Q: The target is a DUF1877 domain-containing protein from an unclassified Streptomyces, and the binder is a nanobody.

Target sequence: MNAYLQLRAVPPSALRNSATWLRKLFDDDDLAGDAVRDRMNRHRARNLDGHYGDHQLLYADAQVVLGGERVYPAGSKEPPFVVLTVAQATRVATFLTGSDFDDLWRPARAELLPRYGGAAEETRTRAAFASAHRELTAFYTATARHRNAVVKWLVP

Starting nanobody: QVQLQESGGGLVQAGGSLRLSCAASGRDSNIEFMGWYRQAPGKERELVATINSKGGTVYADSVRGRFTIARDNAKNTVYLQMNSLNPEDTAVYYCNADPQKLTTVKSNDYWGQGTQVTVSS

This is the structural model for those sequences.
């Protein structure tokens, strides 16, 4: 079983709800199938596979993939939700729109390439990270335009 | 501490233009994020536009294509050029600044006193 990280844009009023409500938001994926995929597109969600930490290496201390305030479900042994407020999500979006991918890639490549087949695979590896970067930028930009918060969850 | 002074508000006819300015002063001269929010009577304060030290920008959908945010890092001054104004743009406009880097620490927002923008039909 490989955990993955899911990011969801939610209305800021959703953060006033309990952690139980937030858990139900993710649970609806399991019950609906195709309807859940449509809802995820409507709510602007992004999934990152088990290598989500590698993507964070591009962003240093910015809260793009990791980081935010932890919210623990009551009585749960599951991982906590990690939350960015509307203001924090807007700042992440502003950071991403001001970023040049080559400037992000250049300092990170020395650590990333050995994990992905080395310099011989750099063109393919860089393209995959650039694609994910574009998707994350689109996610955060749309989130900020709609004045939404972000909930991050490591799906068990 | 950071002190923010807005200017440039006023009364304008629909279709007109205004340019808002906000100068930041004080000990926190390295301001990473600056932006504009607005609040109409009976509504919550809402994002208009934000800009970072590298020129990244985000605009609310309601103003995209009509408003332009710009920044002079040397003067710690942010500008909002507002074109094609309509009555729905009537609000108090607030300057916002956050000197904090993108870290996990909580934000430390500074706000101006606000400047009134009124758009008549």
């Amino acid at each position: 079983m490989n955990a993955y990280l899911q990011l969801r844009a939610v209305p800021p009023s959703a953060l006033r709800n309990s952690a139980t409500w937030l858990r139900k938001l993710f649970d609806d994926d399991d019950l609906a199938g195709d309807a859940v995929r449509d809802r995820m597109n409507r709510h602007r969600a992004r999934n990152l596979d088990g290598h989500y930490g590698d993507h964070q290496l591009l962003y240093a201390d910015a809260q793009v993939v990791l980081g935010g305030e932890r919210v623990y479900p009551a009585g749960s042994k599951e991982p906590p939700f990690v939350v960015l407020t509307v203001a924090q999500a807007t700042r992440v979006a502003t950071f991403l729109t001001g970023s040049d991918f080559d400037d992000l890639w250049r300092p990170a490549r020395a650590e990333l390439l050995p994990r992905y087949g080395g310099a011989a695979e750099e063109t393919r590896t860089r393209a995959a990270f650039a694609s994910a970067h574009r998707e994350l930028t689109a996610f955060y930009t749309a989130t900020a335009r709609h004045r939404n918060a972000v909930v991050k969850w490591l799906v068990p | 501490q950071v002190q923010l002074q807005e200017s440039g508000g006023g009364l304008v006819q629909a279709g007109g233009s205004l340019r808002l300015s906000c100068a930041a002063s004080g000990r926190d001269s390295n301001i990473e994020f600056m932006g504009w929010y607005r609040q109409a009577p009976g509504k919550e304060r809402e994002l208009v536009a934000t800009i970072n030290s590298k020129g990244g920008t985000v605009y609310a959908d309601s103003v995209r294509g009509r408003f332009t945010i710009a920044r002079d890092n040397a003067k710690n001054t942010v500008y909002l050029q507002m074109n094609s104004l309509n009555p729905e743009d009537t609000a108090v406009y607030y300057c916002n600044a956050d000197p904090q880097k993108l870290t996990t620490v909580k934000s430390n927002d500074y706000w101006g006193q606000g400047t009134q923008v009124t758009v008549s039909s």

Where is the site?

A: It is mostly helical, centred on target T90, R91 and T94, with R145 and R147 to one side. Numbering runs sequentially along each chain, with no antibody scheme. All structures and binding changes here are computed predictions, not observations.

Q: The first round puts V58L into the binder's CDR2. Would the complex be more or less stable?

A: Less stable, the model predicts. V58 rests against target A93, T94 and A144, whereas leucine only grazes that patch, and binder D61 loses contact with target R145. The longer side chain probably fits less snugly.

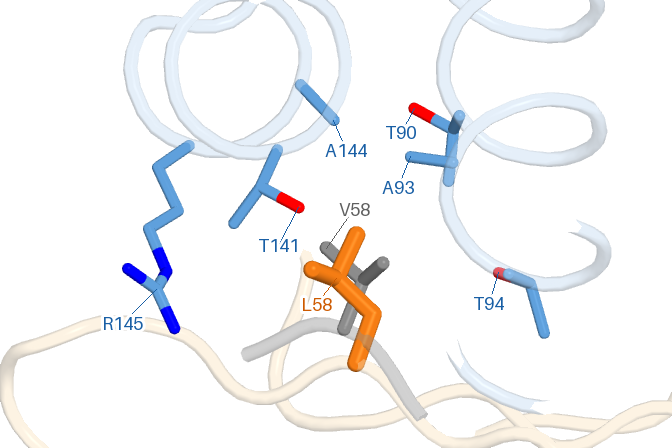
V58L beside target A93, T94 and A144, with the old side chain gray, the new one orange and target residues blue. The close-ups each come from a single predicted structure, whose polar contacts are dashed; the text goes by what most predictions agree on, which may be fewer bonds.

Q: Would L102V, in CDR3, bind better or worse than the starting design?

A: About the same, by prediction. Valine keeps leucine's contacts with target A62 and R91 and trades F95 for V92. Binder T103 gains contact with target D61, and the binder's V105 backbone hydrogen-bonds to target Q88, but the starting design remains the current lead.

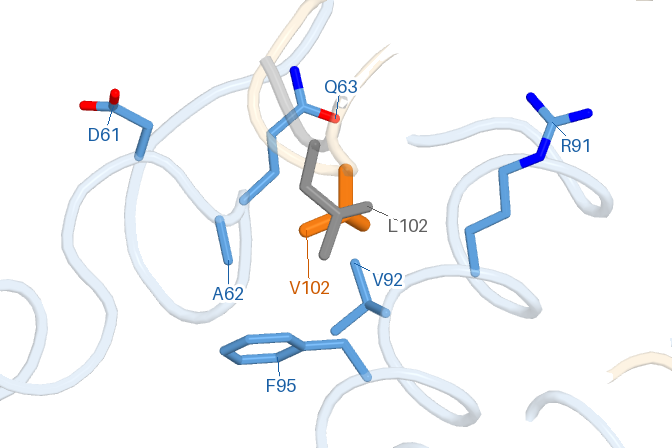
L102V with target A62, R91, V92 and F95.

Q: Does N52F, in CDR2, tighten or loosen the modelled complex?

A: It loosens it greatly. N52 lies against target T94, and with phenylalanine the model finds no reliable placement for the binder. The ring may be too bulky here.

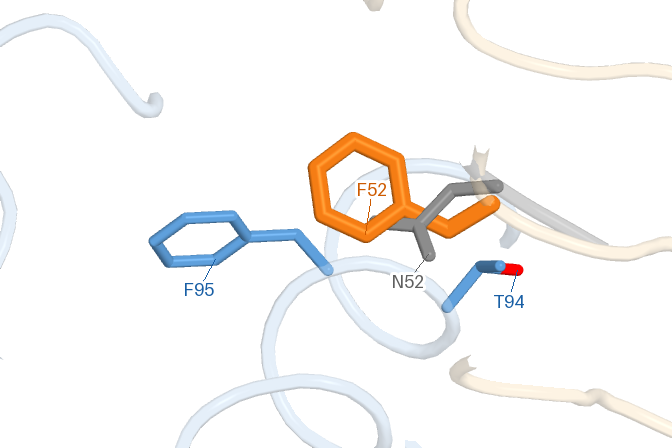
N52F laid onto the earlier pose, near target T94 and F95.

Q: How would F33R/Y59H, in CDR1 and CDR2, affect stability?

A: The predicted complex is far less stable. F33 sits against target R91 and T94, while Y59 just brushes target R145. The variant has no dependable pose. A positive charge beside R91 could be responsible, but the replacements are not tested separately.

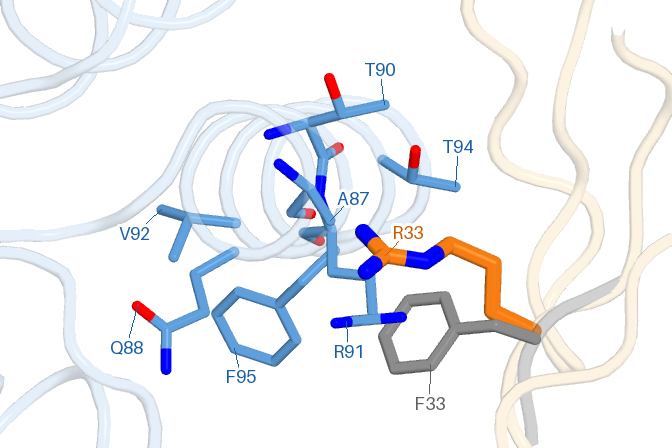
F33R overlaid on the earlier pose, with target T90, R91 and T94.

Q: Would Y59W alone bind better or worse than the current lead?

A: Worse, in the prediction. Tyrosine and tryptophan both merely skim target R145, so the contacts do not explain the loss.

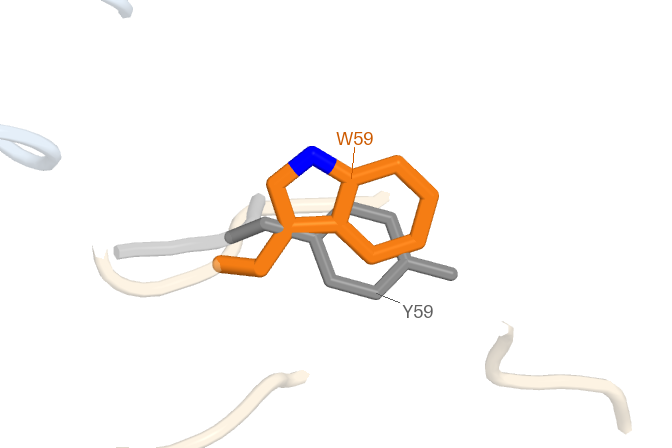
Y59W, with no target residue close enough to draw.

Q: What does S107Y, in CDR3, do to the modelled complex?

A: It neither tightens nor loosens it appreciably. Serine's hydrogen bond to target R91 gives way to ring packing against Q88 and R91. Binder D61 gains a hydrogen bond to target H146, and binder T103 meets the target's own D61. These exchanges seem to cancel, and the replacement is not kept.

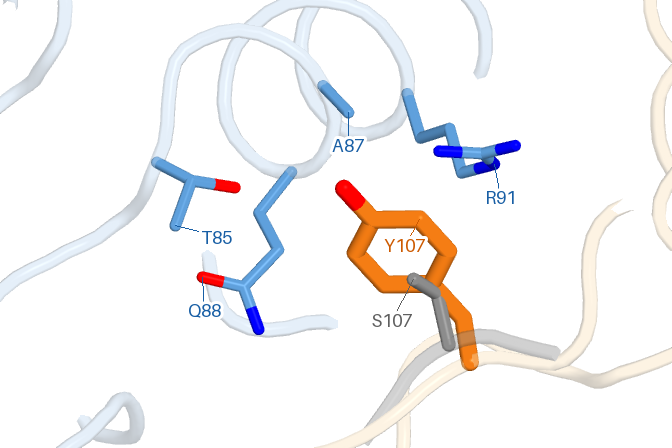
S107Y next to target Q88 and R91.

Q: If T103V/S107T went into CDR3, would the complex be more or less stable?

A: More stable, as computed, and this becomes the current lead. T103 makes a backbone hydrogen bond to target Q63, whereas valine nestles against target A62, R91 and V92. Position 107 loses its hydrogen bond to R91 and only brushes target Q88. Binder D61 gains a hydrogen bond to target H146, while binder L102 leaves R91. Swapping a hydroxyl for a methyl at 103 plausibly suits this largely nonpolar patch, though the gain belongs to the pair.

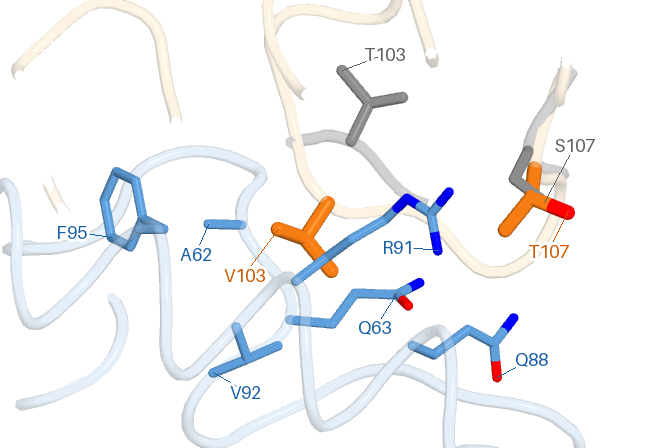
T103V/S107T, with the old binder laid onto the new pose, near target A62, Q88, R91 and V92.

Q: Would F33W/I51H, in CDR1 and CDR2, bind better or worse than that lead?

A: Far worse, the model predicts. F33 lies against target R91 and T94, I51 hardly reaches T94, and the variant cannot be placed with confidence. The larger ring may crowd the interface, or histidine may disturb the nanobody's own packing.

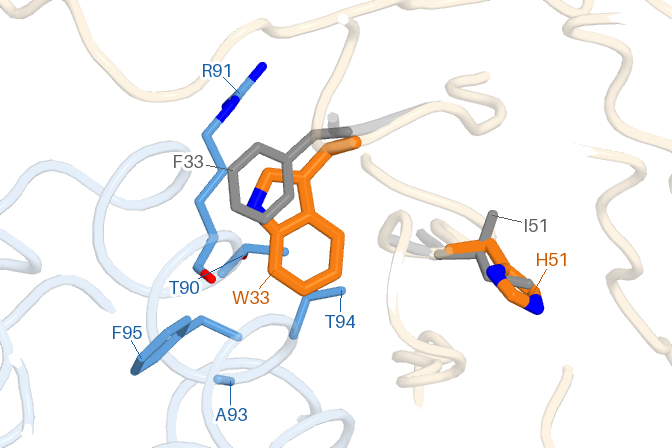
F33W/I51H laid onto the earlier pose, with target R91 and T94.

Q: In the model, does Y59V tighten or loosen the complex?

A: It tightens the modelled complex and joins the current lead. Like tyrosine, valine only grazes target R145, so the contacts offer no explanation. Since tryptophan does worse, a smaller side chain may suit this part of CDR2.

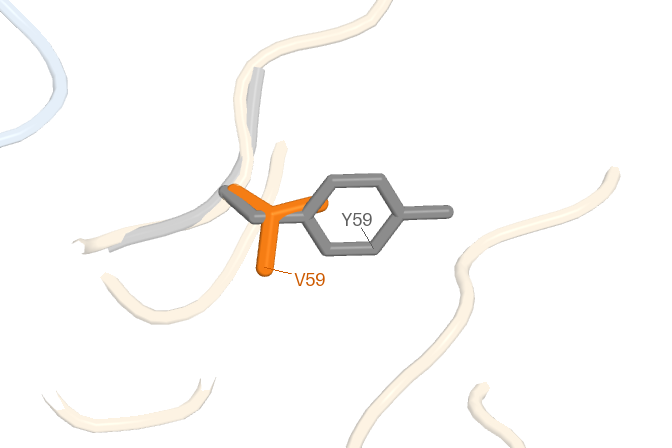
Y59V, with no target residue near enough to show.

Q: Would L102N make the complex more or less stable?

A: More stable, by prediction, so it is carried forward. By this round L102 rests on target D61, and asparagine lies against target Q63 instead. Binder V103 gains a backbone-to-backbone hydrogen bond with target A62, while binder T104 hydrogen-bonds to the target's Q63 backbone and contacts G67. A polar residue here may let CDR3 settle closer to this target loop.

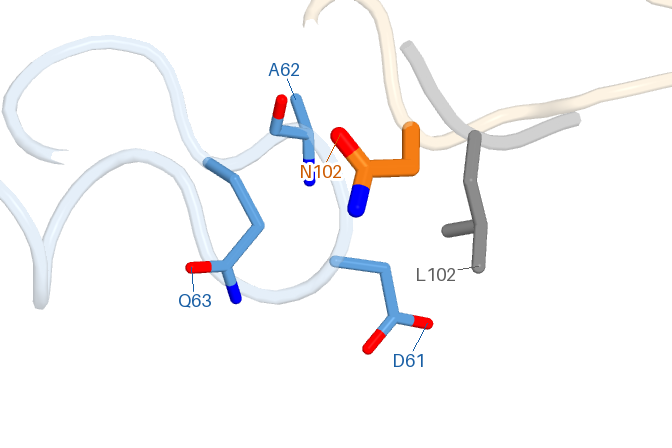
L102N beside target D61, A62 and Q63.

Q: Would T107Q bind better or worse than the current lead?

A: Neither; predicted binding is about the same, and threonine stays. T107 now lies against target R91. Glutamine keeps that contact and adds target A87, but binder V103 loses target F95, perhaps offsetting the gain.

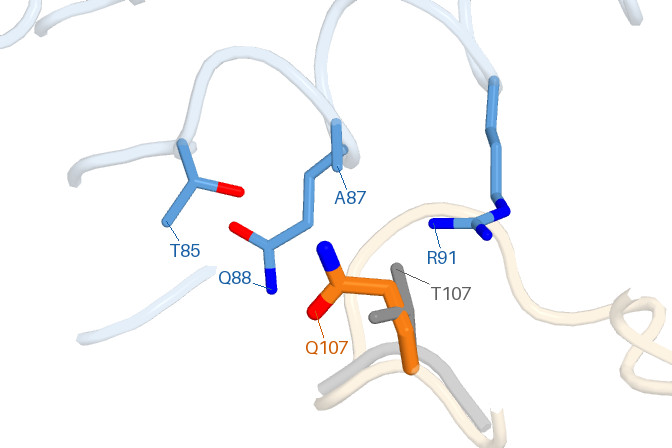
T107Q with target A87 and R91.

Q: Does N52R tighten or loosen the computed complex?

A: It loosens it sharply. Asparagine's contact with target T94 gives way to an uncertain pose. Phenylalanine and arginine differ in chemistry but are both larger, which suggests limited room.

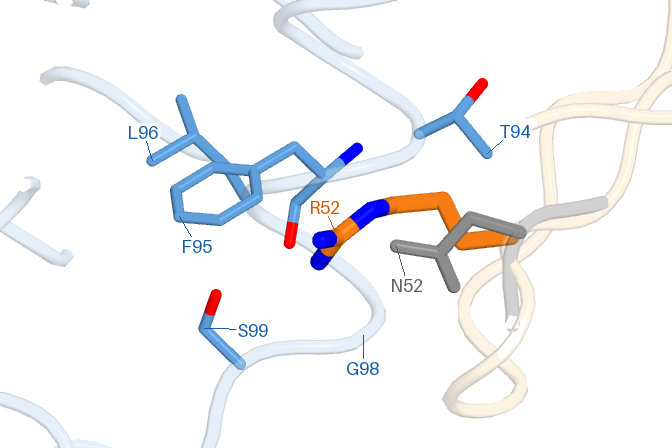
N52R overlaid on the earlier pose, near target T94, F95 and G98.

Q: How stable would the complex be with V58Q/T104N, in CDR2 and CDR3?

A: Far less stable, the model predicts. V58 covers target A93, T94 and A144. T104 contacts target G67 and L84, hydrogen-bonds to the Q63 backbone, and bonds to target Q88 through its own backbone. No trustworthy pose emerges for the variant. Polar amides may fit poorly where compact, branched residues sit, but either replacement could be responsible.

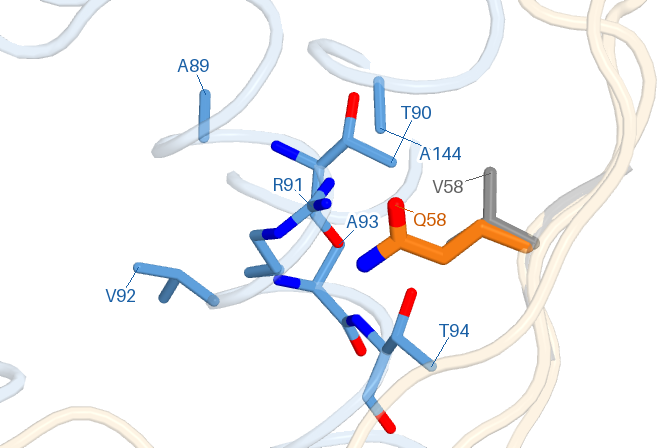
V58Q laid onto the earlier pose, with target A93, T94 and A144.

Q: Would D109E, in CDR3, bind better or worse?

A: About the same, as computed, and it is not kept. Aspartate's salt bridge with target R91 disappears, and the longer glutamate only skims target A87. A new backbone hydrogen bond from binder N102 to R91 may compensate.

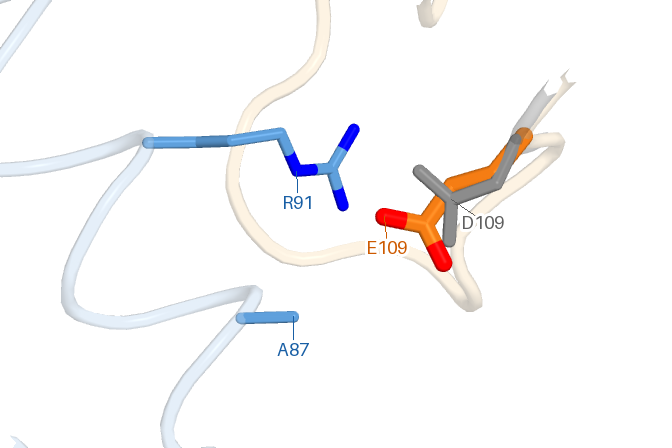
D109E beside target A87 and R91.

Q: Does V103T/T107S, restoring the starting residues there, tighten or loosen the modelled complex?

A: It loosens it, so the lead stands. V103 has a backbone hydrogen bond with target A62 and packs against A62, R91, V92 and F95, whereas threonine only brushes target D61, A62 and Q63. Serine regains its hydrogen bond to R91, but binder N102 and T104 lose their hold on Q63, and T104 also leaves target G67. This suggests that nonpolar packing at 103 supports its neighbours, although the replacements again come together.

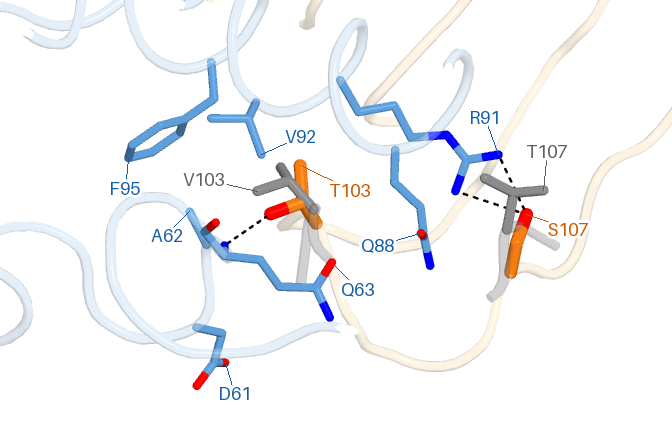
V103T/T107S with target A62, Q63, R91, V92 and F95.

Q: Which design is best overall?

A: The one carrying Y59V/L102N/T103V/S107T. It is predicted to bind far better than the start, with a confidently modelled interface.

Final sequence: QVQLQESGGGLVQAGGSLRLSCAASGRDSNIEFMGWYRQAPGKERELVATINSKGGTVVADSVRGRFTIARDNAKNTVYLQMNSLNPEDTAVYYCNADPQKNVTVKTNDYWGQGTQVTVSS

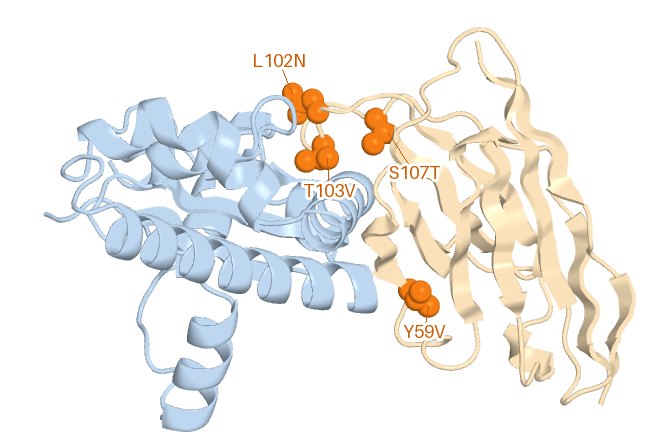
The whole final complex, with the target pale blue, the binder pale orange and the side chains of Y59V/L102N/T103V/S107T as orange spheres.

Q: What does this target want from a binder?

A: The predictions favor surrounding target R91 with the binder's aromatic F33 and acidic D98 and D109, although the salt bridge from 109 appears replaceable. Compact binder residues T50, N52 and V58 cover the helix around target T94. In the framework, E46 pairs with target R147, and D61 hydrogen-bonds to target R145 and H146.

In CDR3 they favor polar N102, nonpolar V103 together with T107, and a hydrogen-bonding T104 against the target loop. Position 107 tolerates larger side chains, while binder position 59 does better with valine than with tyrosine or tryptophan.

They disfavor bulk at binder position 52 and leucine at 58. Replacing F33 or T104 also looks risky, though that evidence comes only from paired replacements.